Scientist: The site on this S24 family peptidase from Neisseria lisongii mixes charged, polar and greasy side chains across loops, strands and helices. How does a nanobody suit them all at once?

The target, possibly one domain of the protein, is: MKQAVFSTPALPVADFCGVSLHTYTLESDCMLPTFHVGDTVGLRPCGGFIGEGVYLLQSLDTGAILLRRVCLSLKGLRLVCDNPIYRDIDLRTEELYRHFRFIGKTALQCRFFEQVEAVQ

The starting nanobody is: DVQLVESGGGLVHPGGSLRLSCAASGRTVSRYNMGWFRQAPGKDREFVAAISWNGGSTYYADSVQGRFTISRDNDKNSVYLQMNSLKPEDTAVYYCAAQNFEVVLPASYAYDYWGRGTQVTVSS

Computed backbone of the complex, before any changes:
Amino acid sequence: MKQAVFSTPALPVADFCGVSLHTYTLESDCMLPTFHVGDTVGLRPCGGFIGEGVYLLQSLDTGAILLRRVCLSLKGLRLVCDNPIYRDIDLRTEELYRHFRFIGKTALQCRFFEQVEAVQ
Amino acid sequence: DVQLVESGGGLVHPGGSLRLSCAASGRTVSRYNMGWFRQAPGKDREFVAAISWNGGSTYYADSVQGRFTISRDNDKNSVYLQMNSLKPEDTAVYYCAAQNFEVVLPASYAYDYWGRGTQVTVSS
Repeated sequence: MKQAVFSTPALPVADFCGVSLHTYTLESDCMLPTFHVGDTVGLRPCGGFIGEGVYLLQSLDTGAILLRRVCLSLKGLRLVCDNPIYRDIDLRTEELYRHFRFIGKTALQCRFFEQVEAVQ
Repeated sequence: DVQLVESGGGLVHPGGSLRLSCAASGRTVSRYNMGWFRQAPGKDREFVAAISWNGGSTYYADSVQGRFTISRDNDKNSVYLQMNSLKPEDTAVYYCAAQNFEVVLPASYAYDYWGRGTQVTVSS
């Protein structure tokens, strides 16, 4: 394992009906059918679990960014991929915080109905 | 349904090299992130190295960084660990493991399938 401390990612900010949110565009099928590849989520920043819902997380072991549903469980917290081909991760809450940083909780989801070219 | 079989372990002097192989059967592992873990007697199992399913990312424990190289050959349904500059503290049983996630999570709780292990002993 690298000993480097991973910085909190610098996410783009966008304005949605007068609300500025950090954004993240999903690049995997992990949250199908709820989120598709290419969907953009708007995030409210958070430092930990603030209720069941979908969160953007960072692995403190690798720096990898992942989108997961976080639920209460008997053990602590469960990280859920809505796509059932991927397994859940169920950890004691303190153990989860040792391995993952909470970046934000999803507040909205955007999907293009058709492909559009990015404005430079 | 994935069976993982490690090979290539043995006895080697300090400074020597070994190449571990992990052959998968029962199902192709081409969509799995693959990892190597090790366990010395009386110690907890620890992460050694991992490689993403597409080979685009590799990760190493600090204790092996620069000495060990993980690789994969999806045509042979196999994963390898090249171990150079071996030290006595590398002595352990080495396990191959497979993980079905879109990102690599290097902790043992995130791996679904495990091999039986192969012994590596580094001594004078």

Colleague: Mostly through CDR3. Every structure and binding outcome here is a computed prediction, with no experimental measurement behind it. Numbering is sequential along each chain, with no antibody scheme.

Scientist: The first candidate carries E102R and A107D. The binder's Glu102 touches target Ser28 and Cys30 and forms a salt bridge with Arg68, while its Ala107 grazes target His99. What happens?

Colleague: Computed binding goes down sharply, and no reliable pose emerges. An arginine facing Arg68 probably turns attraction into repulsion, though Asp107 may contribute.

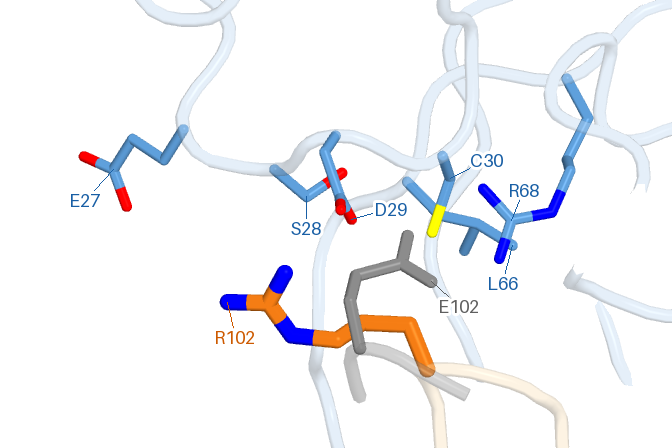
E102R near target Ser28, Cys30 and Arg68, with the old side chain gray, the new one orange and target residues blue. Here and below, any dashes link polar atoms that lie close in one sampled model; the description keeps to bonds found in a majority of the models.

Scientist: What about F101S with E102D? Binder Phe101 lies against target Tyr86, Arg87 and Ile89, and Glu102 has its salt bridge.

Colleague: The pair is predicted to improve binding and becomes the current lead. Asp102 keeps the bridge and hydrogen-bonds to target Ser28, Ser101 only brushes Arg68 and Tyr86, and binder Val103 gains contact with target Leu66. The shorter acid may fit better, but the two effects cannot be separated.

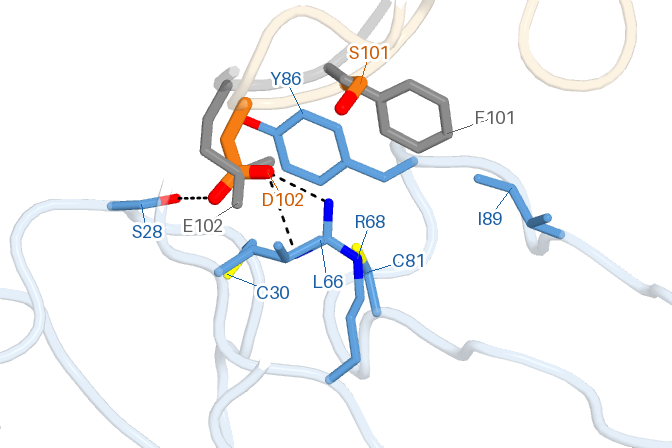
F101S and E102D beside target Ser28, Cys30, Arg68 and Tyr86.

Scientist: And Y109F? The binder's Tyr109 rests on target Ile89, Leu91, His99 and Phe100.

Colleague: It is superior by the score, so it joins the current lead. Phe109 touches the same residues. Only the hydroxyl is gone, which suggests that this largely hydrophobic patch prefers a ring with no polar group to desolvate.

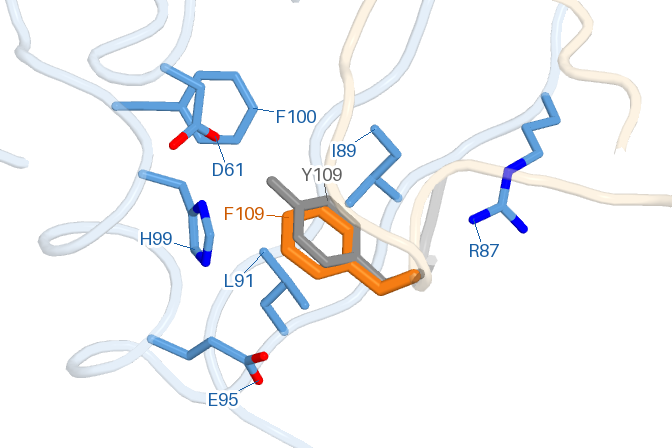
Y109F among target Ile89, Leu91, His99 and Phe100.

Scientist: Take Y59W with D102S. Tyr59, in CDR2, touches target Thr62. Asp102 now contacts Tyr86 as well as Ser28, Cys30 and Arg68.

Colleague: The calculation strongly disfavors them. Trp59 still touches Thr62, but Ser102 has only a hydrogen bond to Arg68. Losing the charge pairing and its surrounding contacts is the likelier cause.

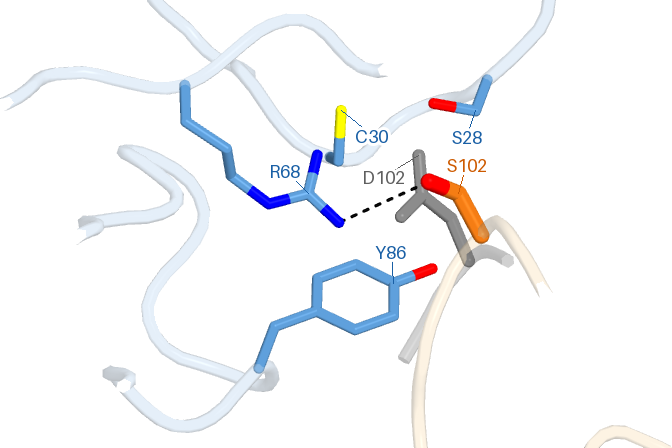
D102S with target Ser28, Cys30, Arg68 and Tyr86.

Scientist: How do L105I and F109M fare? Binder Leu105 leans on target Phe100, and Phe109 covers the hydrophobic patch.

Colleague: They are expected to reduce affinity. Ile105 adds contact with Ile89, but Met109 keeps only Ile89 and Leu91. A flexible chain may cover this surface less well than a flat ring.

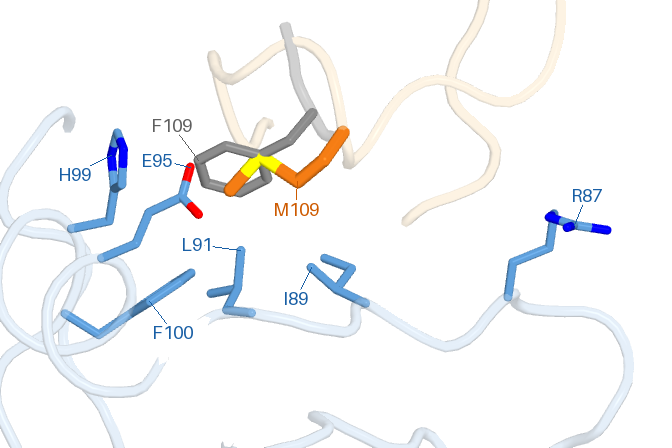
F109M near target Ile89, Leu91, His99 and Phe100.

Scientist: The binder's Ala110 just reaches target Ile89. What does A110W do?

Colleague: Computed binding goes down. Trp110 settles against Ile89 and Phe100, while binder Phe109 loses Phe100. The indole seems to compete with its neighbor for the same surface.

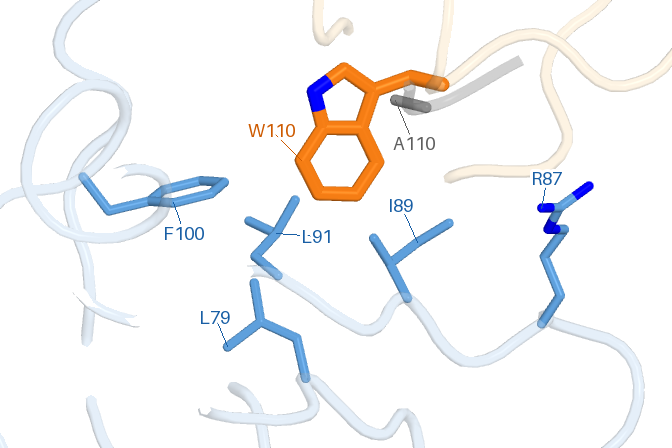
A110W beside target Ile89, Leu91 and Phe100.

Scientist: Consider A107K with A110V. Ala107 lightly touches target Asp61 and His99, and Ala110 has that faint contact with Ile89.

Colleague: This candidate is far inferior by the score. Lys107 meets His99 and makes a salt bridge to Asp61, and Val110 sits on Ile89, yet Phe109 again loses Phe100. Extra bulk on either side may shift the ring, at a cost the new bridge does not repay.

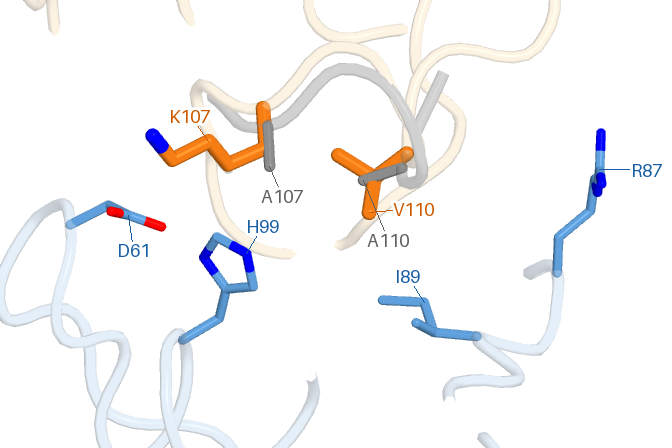
A107K and A110V with target Asp61, Ile89 and His99.

Scientist: And F109Y with A110Q, replacing the ring on the patch and the alanine at Ile89?

Colleague: They are predicted to impair binding severely. Tyr109 retains only Leu91, and Gln110 contacts Ile89. Binder Val104 gains a backbone hydrogen bond to target Thr62, but Asp102 loses Tyr86. Tyrosine was already the less favored ring, and glutamine may displace it further.

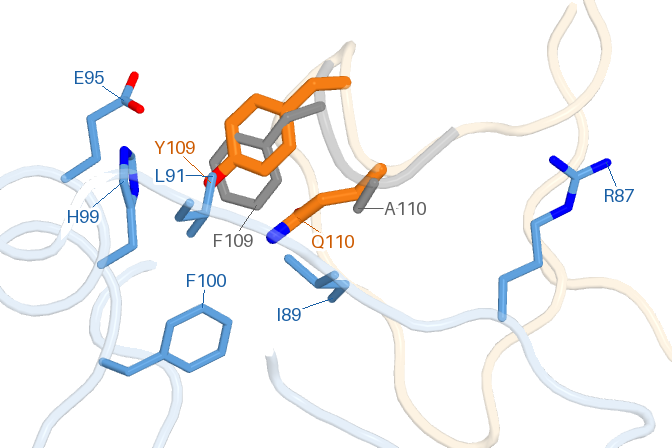
F109Y and A110Q near target Ile89, Leu91 and Phe100.

Scientist: What of D102V and L105Y? Asp102 pairs with target Arg68, and Leu105 touches Phe100.

Colleague: Computed binding falls steeply, with no trustworthy pose to inspect. Valine can supply neither the salt bridge nor the hydrogen bond to Ser28, a plausible cause, although the larger Tyr105 could also interfere.

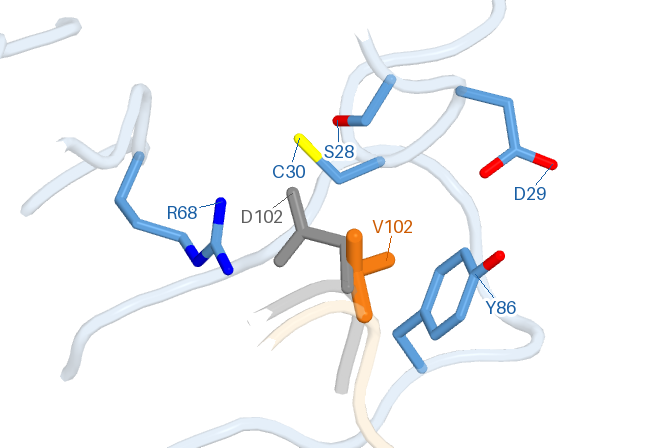
D102V by target Ser28, Cys30, Arg68 and Tyr86.

Scientist: Suppose the only substitution is F109E, at the ring spanning target Ile89, Leu91, His99 and Phe100.

Colleague: It is heavily disfavored by the calculation. Glu109 holds only Leu91 and lies near target Glu95. Binder Ala107 and Ala110 close in on His99 and Ile89, but apparently cannot offset the lost hydrophobic cover and the repulsion between acids.

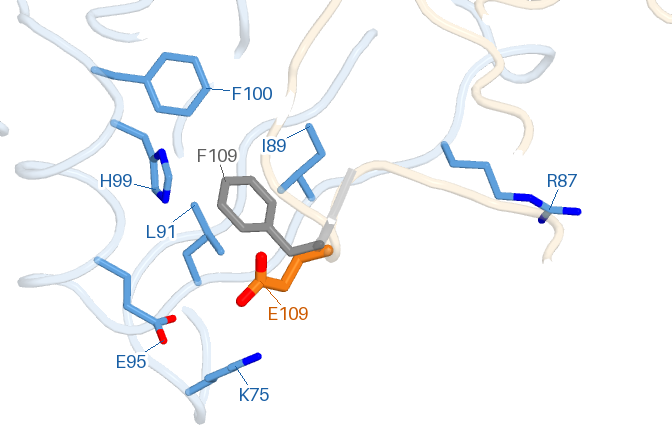
F109E with target Leu91, Glu95, His99 and Phe100.

Scientist: How about V103W with F109W? Val103 rests on target Leu66, and Phe109 on its patch.

Colleague: Expected affinity drops greatly, and the binder finds no convincing pose. Either indole might be too large, but there are no contacts to tell us which.

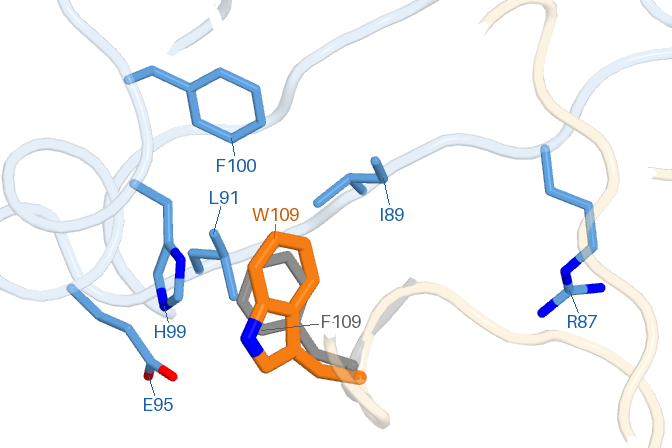
F109W among target Ile89, Leu91, His99 and Phe100.

Scientist: Now F109E comes with D112T. Besides the ring, that replaces binder Asp112, which forms a salt bridge with target Arg87.

Colleague: The pair is inferior by the score. Glu109 again keeps Leu91 and sits near Glu95, probably with the same penalty, while Thr112 merely skims Arg87. The loss is milder than with F109E alone, which the contacts do not explain.

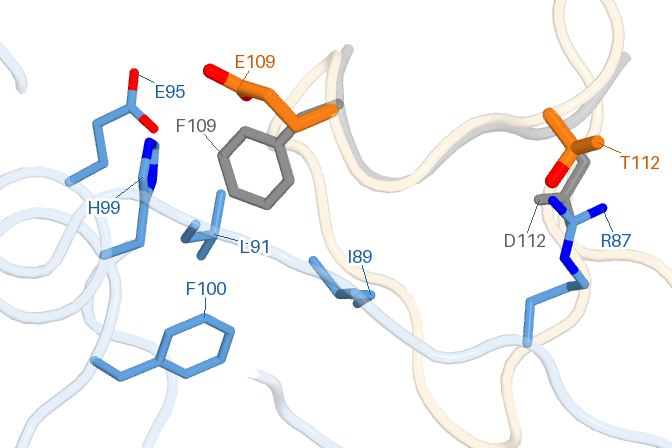
F109E and D112T near target Arg87, Leu91 and Glu95.

Scientist: And Y59F with F109E, changing the tyrosine on target Thr62 and the ring on the patch?

Colleague: Computed binding goes far down. Phe59 preserves the Thr62 contact, while Glu109 is once more beside Glu95, resting only on Leu91. Since F109E causes a large drop alone, it likely accounts for this one.

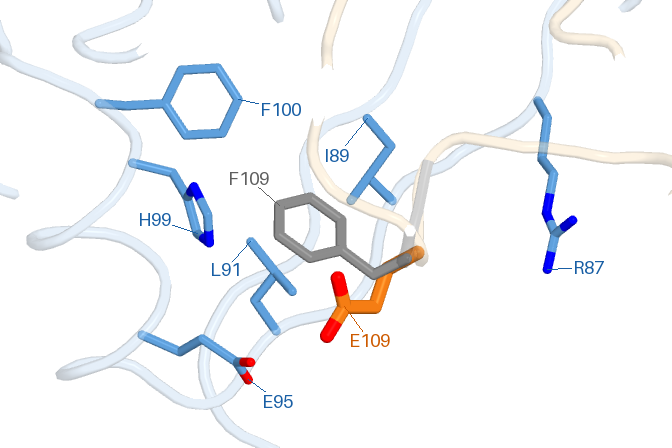
F109E beside target Ile89, Leu91 and Glu95.

Scientist: What about D102Y and Y111F? Asp102 has its network around target Arg68, whereas binder Tyr111 has no stable contact with the target.

Colleague: They are predicted to impair binding. Tyr102 touches only Ser28, Phe111 grazes Arg87, and Val103 loses Leu66. Removing the acid again looks costly, though it is not the only change.

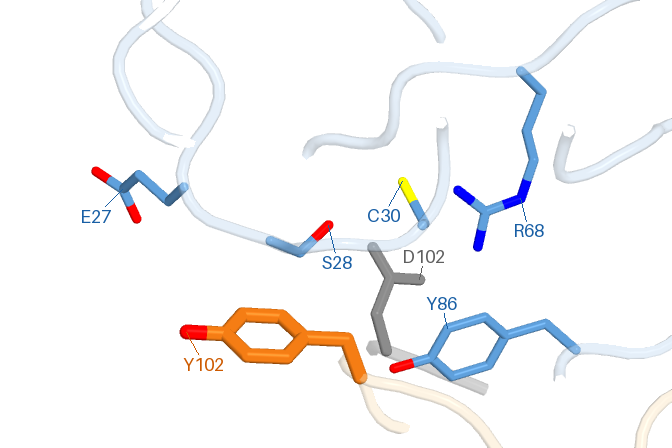
D102Y with target Ser28, Cys30, Arg68 and Tyr86.

Scientist: Take S101Q with P106L. Ser101 brushes target Arg68 and Tyr86, and binder Pro106 lies against target Asp61 and Thr62.

Colleague: These are expected to enhance affinity, and both enter the current lead. Gln101 hydrogen-bonds to Arg68 and the Arg87 backbone and touches Ile89, while Leu106 keeps proline's partners. Binder Asn100 gains packing and a backbone-to-backbone hydrogen bond with Arg87, and Phe109 reaches Glu95. Glutamine's longer reach is a plausible explanation, but replacing proline may also let the loop adjust.

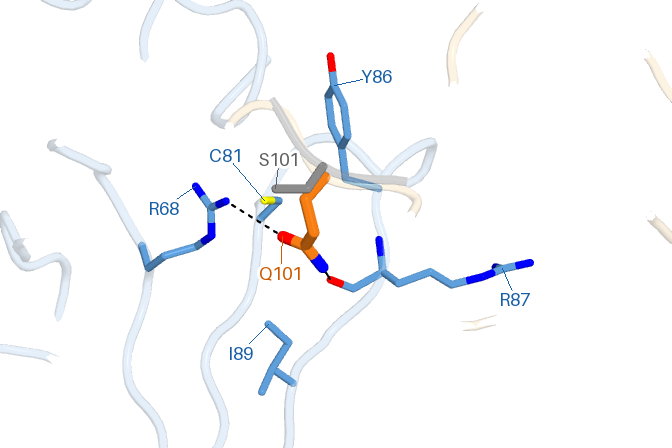
S101Q near target Arg68, Tyr86, Arg87 and Ile89.

Scientist: And N100M with V103T? Asn100 hydrogen-bonds to the backbones of target Ile85 and Arg87, and Val103 sits on Leu66.

Colleague: Computed binding is essentially unchanged, so the current lead stays. Met100 loses the Ile85 bond but keeps the backbone pairing with Arg87 and touches Tyr86. Thr103 only skims Ala64, Leu66 and Arg68, and Gln101 loses Ile89. Gains and losses may cancel, or these side chains may matter less.

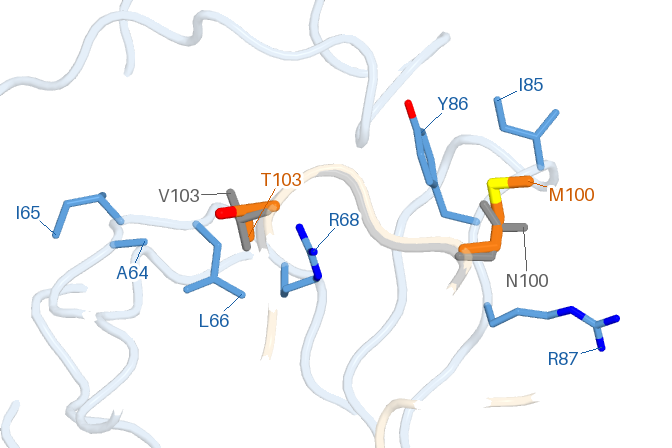
N100M and V103T with target Leu66, Ile85, Tyr86 and Arg87.

Scientist: What happens with D102G and L106S? Asp102 bridges to target Arg68, and Leu106 covers Asp61 and Thr62.

Colleague: The calculation disfavors them by a wide margin. Gly102 makes no lasting contact. Ser106 hydrogen-bonds to Asp61, and Asp112 regains a salt bridge with Arg87, but these seem a poor exchange for the aspartate's network.

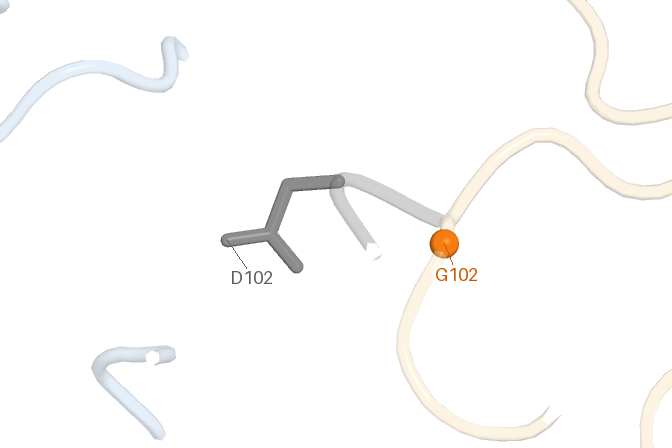
D102G, with the old binder laid onto the new pose and no target residue close enough to draw.

Scientist: Which design comes out best overall?

Colleague: The one carrying F101Q, E102D, P106L and Y109F. It is far superior to the start by the score, with a confidently predicted interface.

Its sequence is: DVQLVESGGGLVHPGGSLRLSCAASGRTVSRYNMGWFRQAPGKDREFVAAISWNGGSTYYADSVQGRFTISRDNDKNSVYLQMNSLKPEDTAVYYCAAQNQDVVLLASFAYDYWGRGTQVTVSS

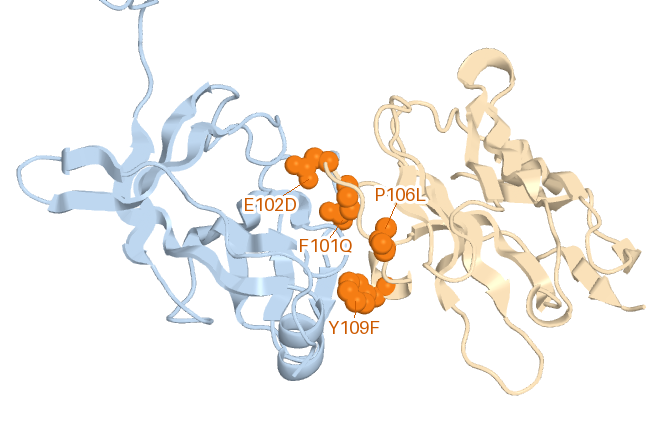
The whole final complex, with the target pale blue, the binder pale orange and side chains that differ from the start as orange spheres.

Scientist: So what does this target want from a binder?

Colleague: The predictions favor two CDR3 anchors. One is a short acid, Asp102, paired with target Arg68 and Ser28, although that position never changes alone. The other is a nonpolar ring, Phe109, on target Ile89, Leu91, His99 and Phe100. In support, the favored design has an amide at 101 reaching Arg68 and the Arg87 backbone, backbone pairing at 100, and aliphatic side chains at 103, 105 and 106. The calculations argue against losing the charge at 102, putting a hydroxyl or an acid at 109, and enlarging the alanines at 107 and 110, where added contacts bring no predicted gain.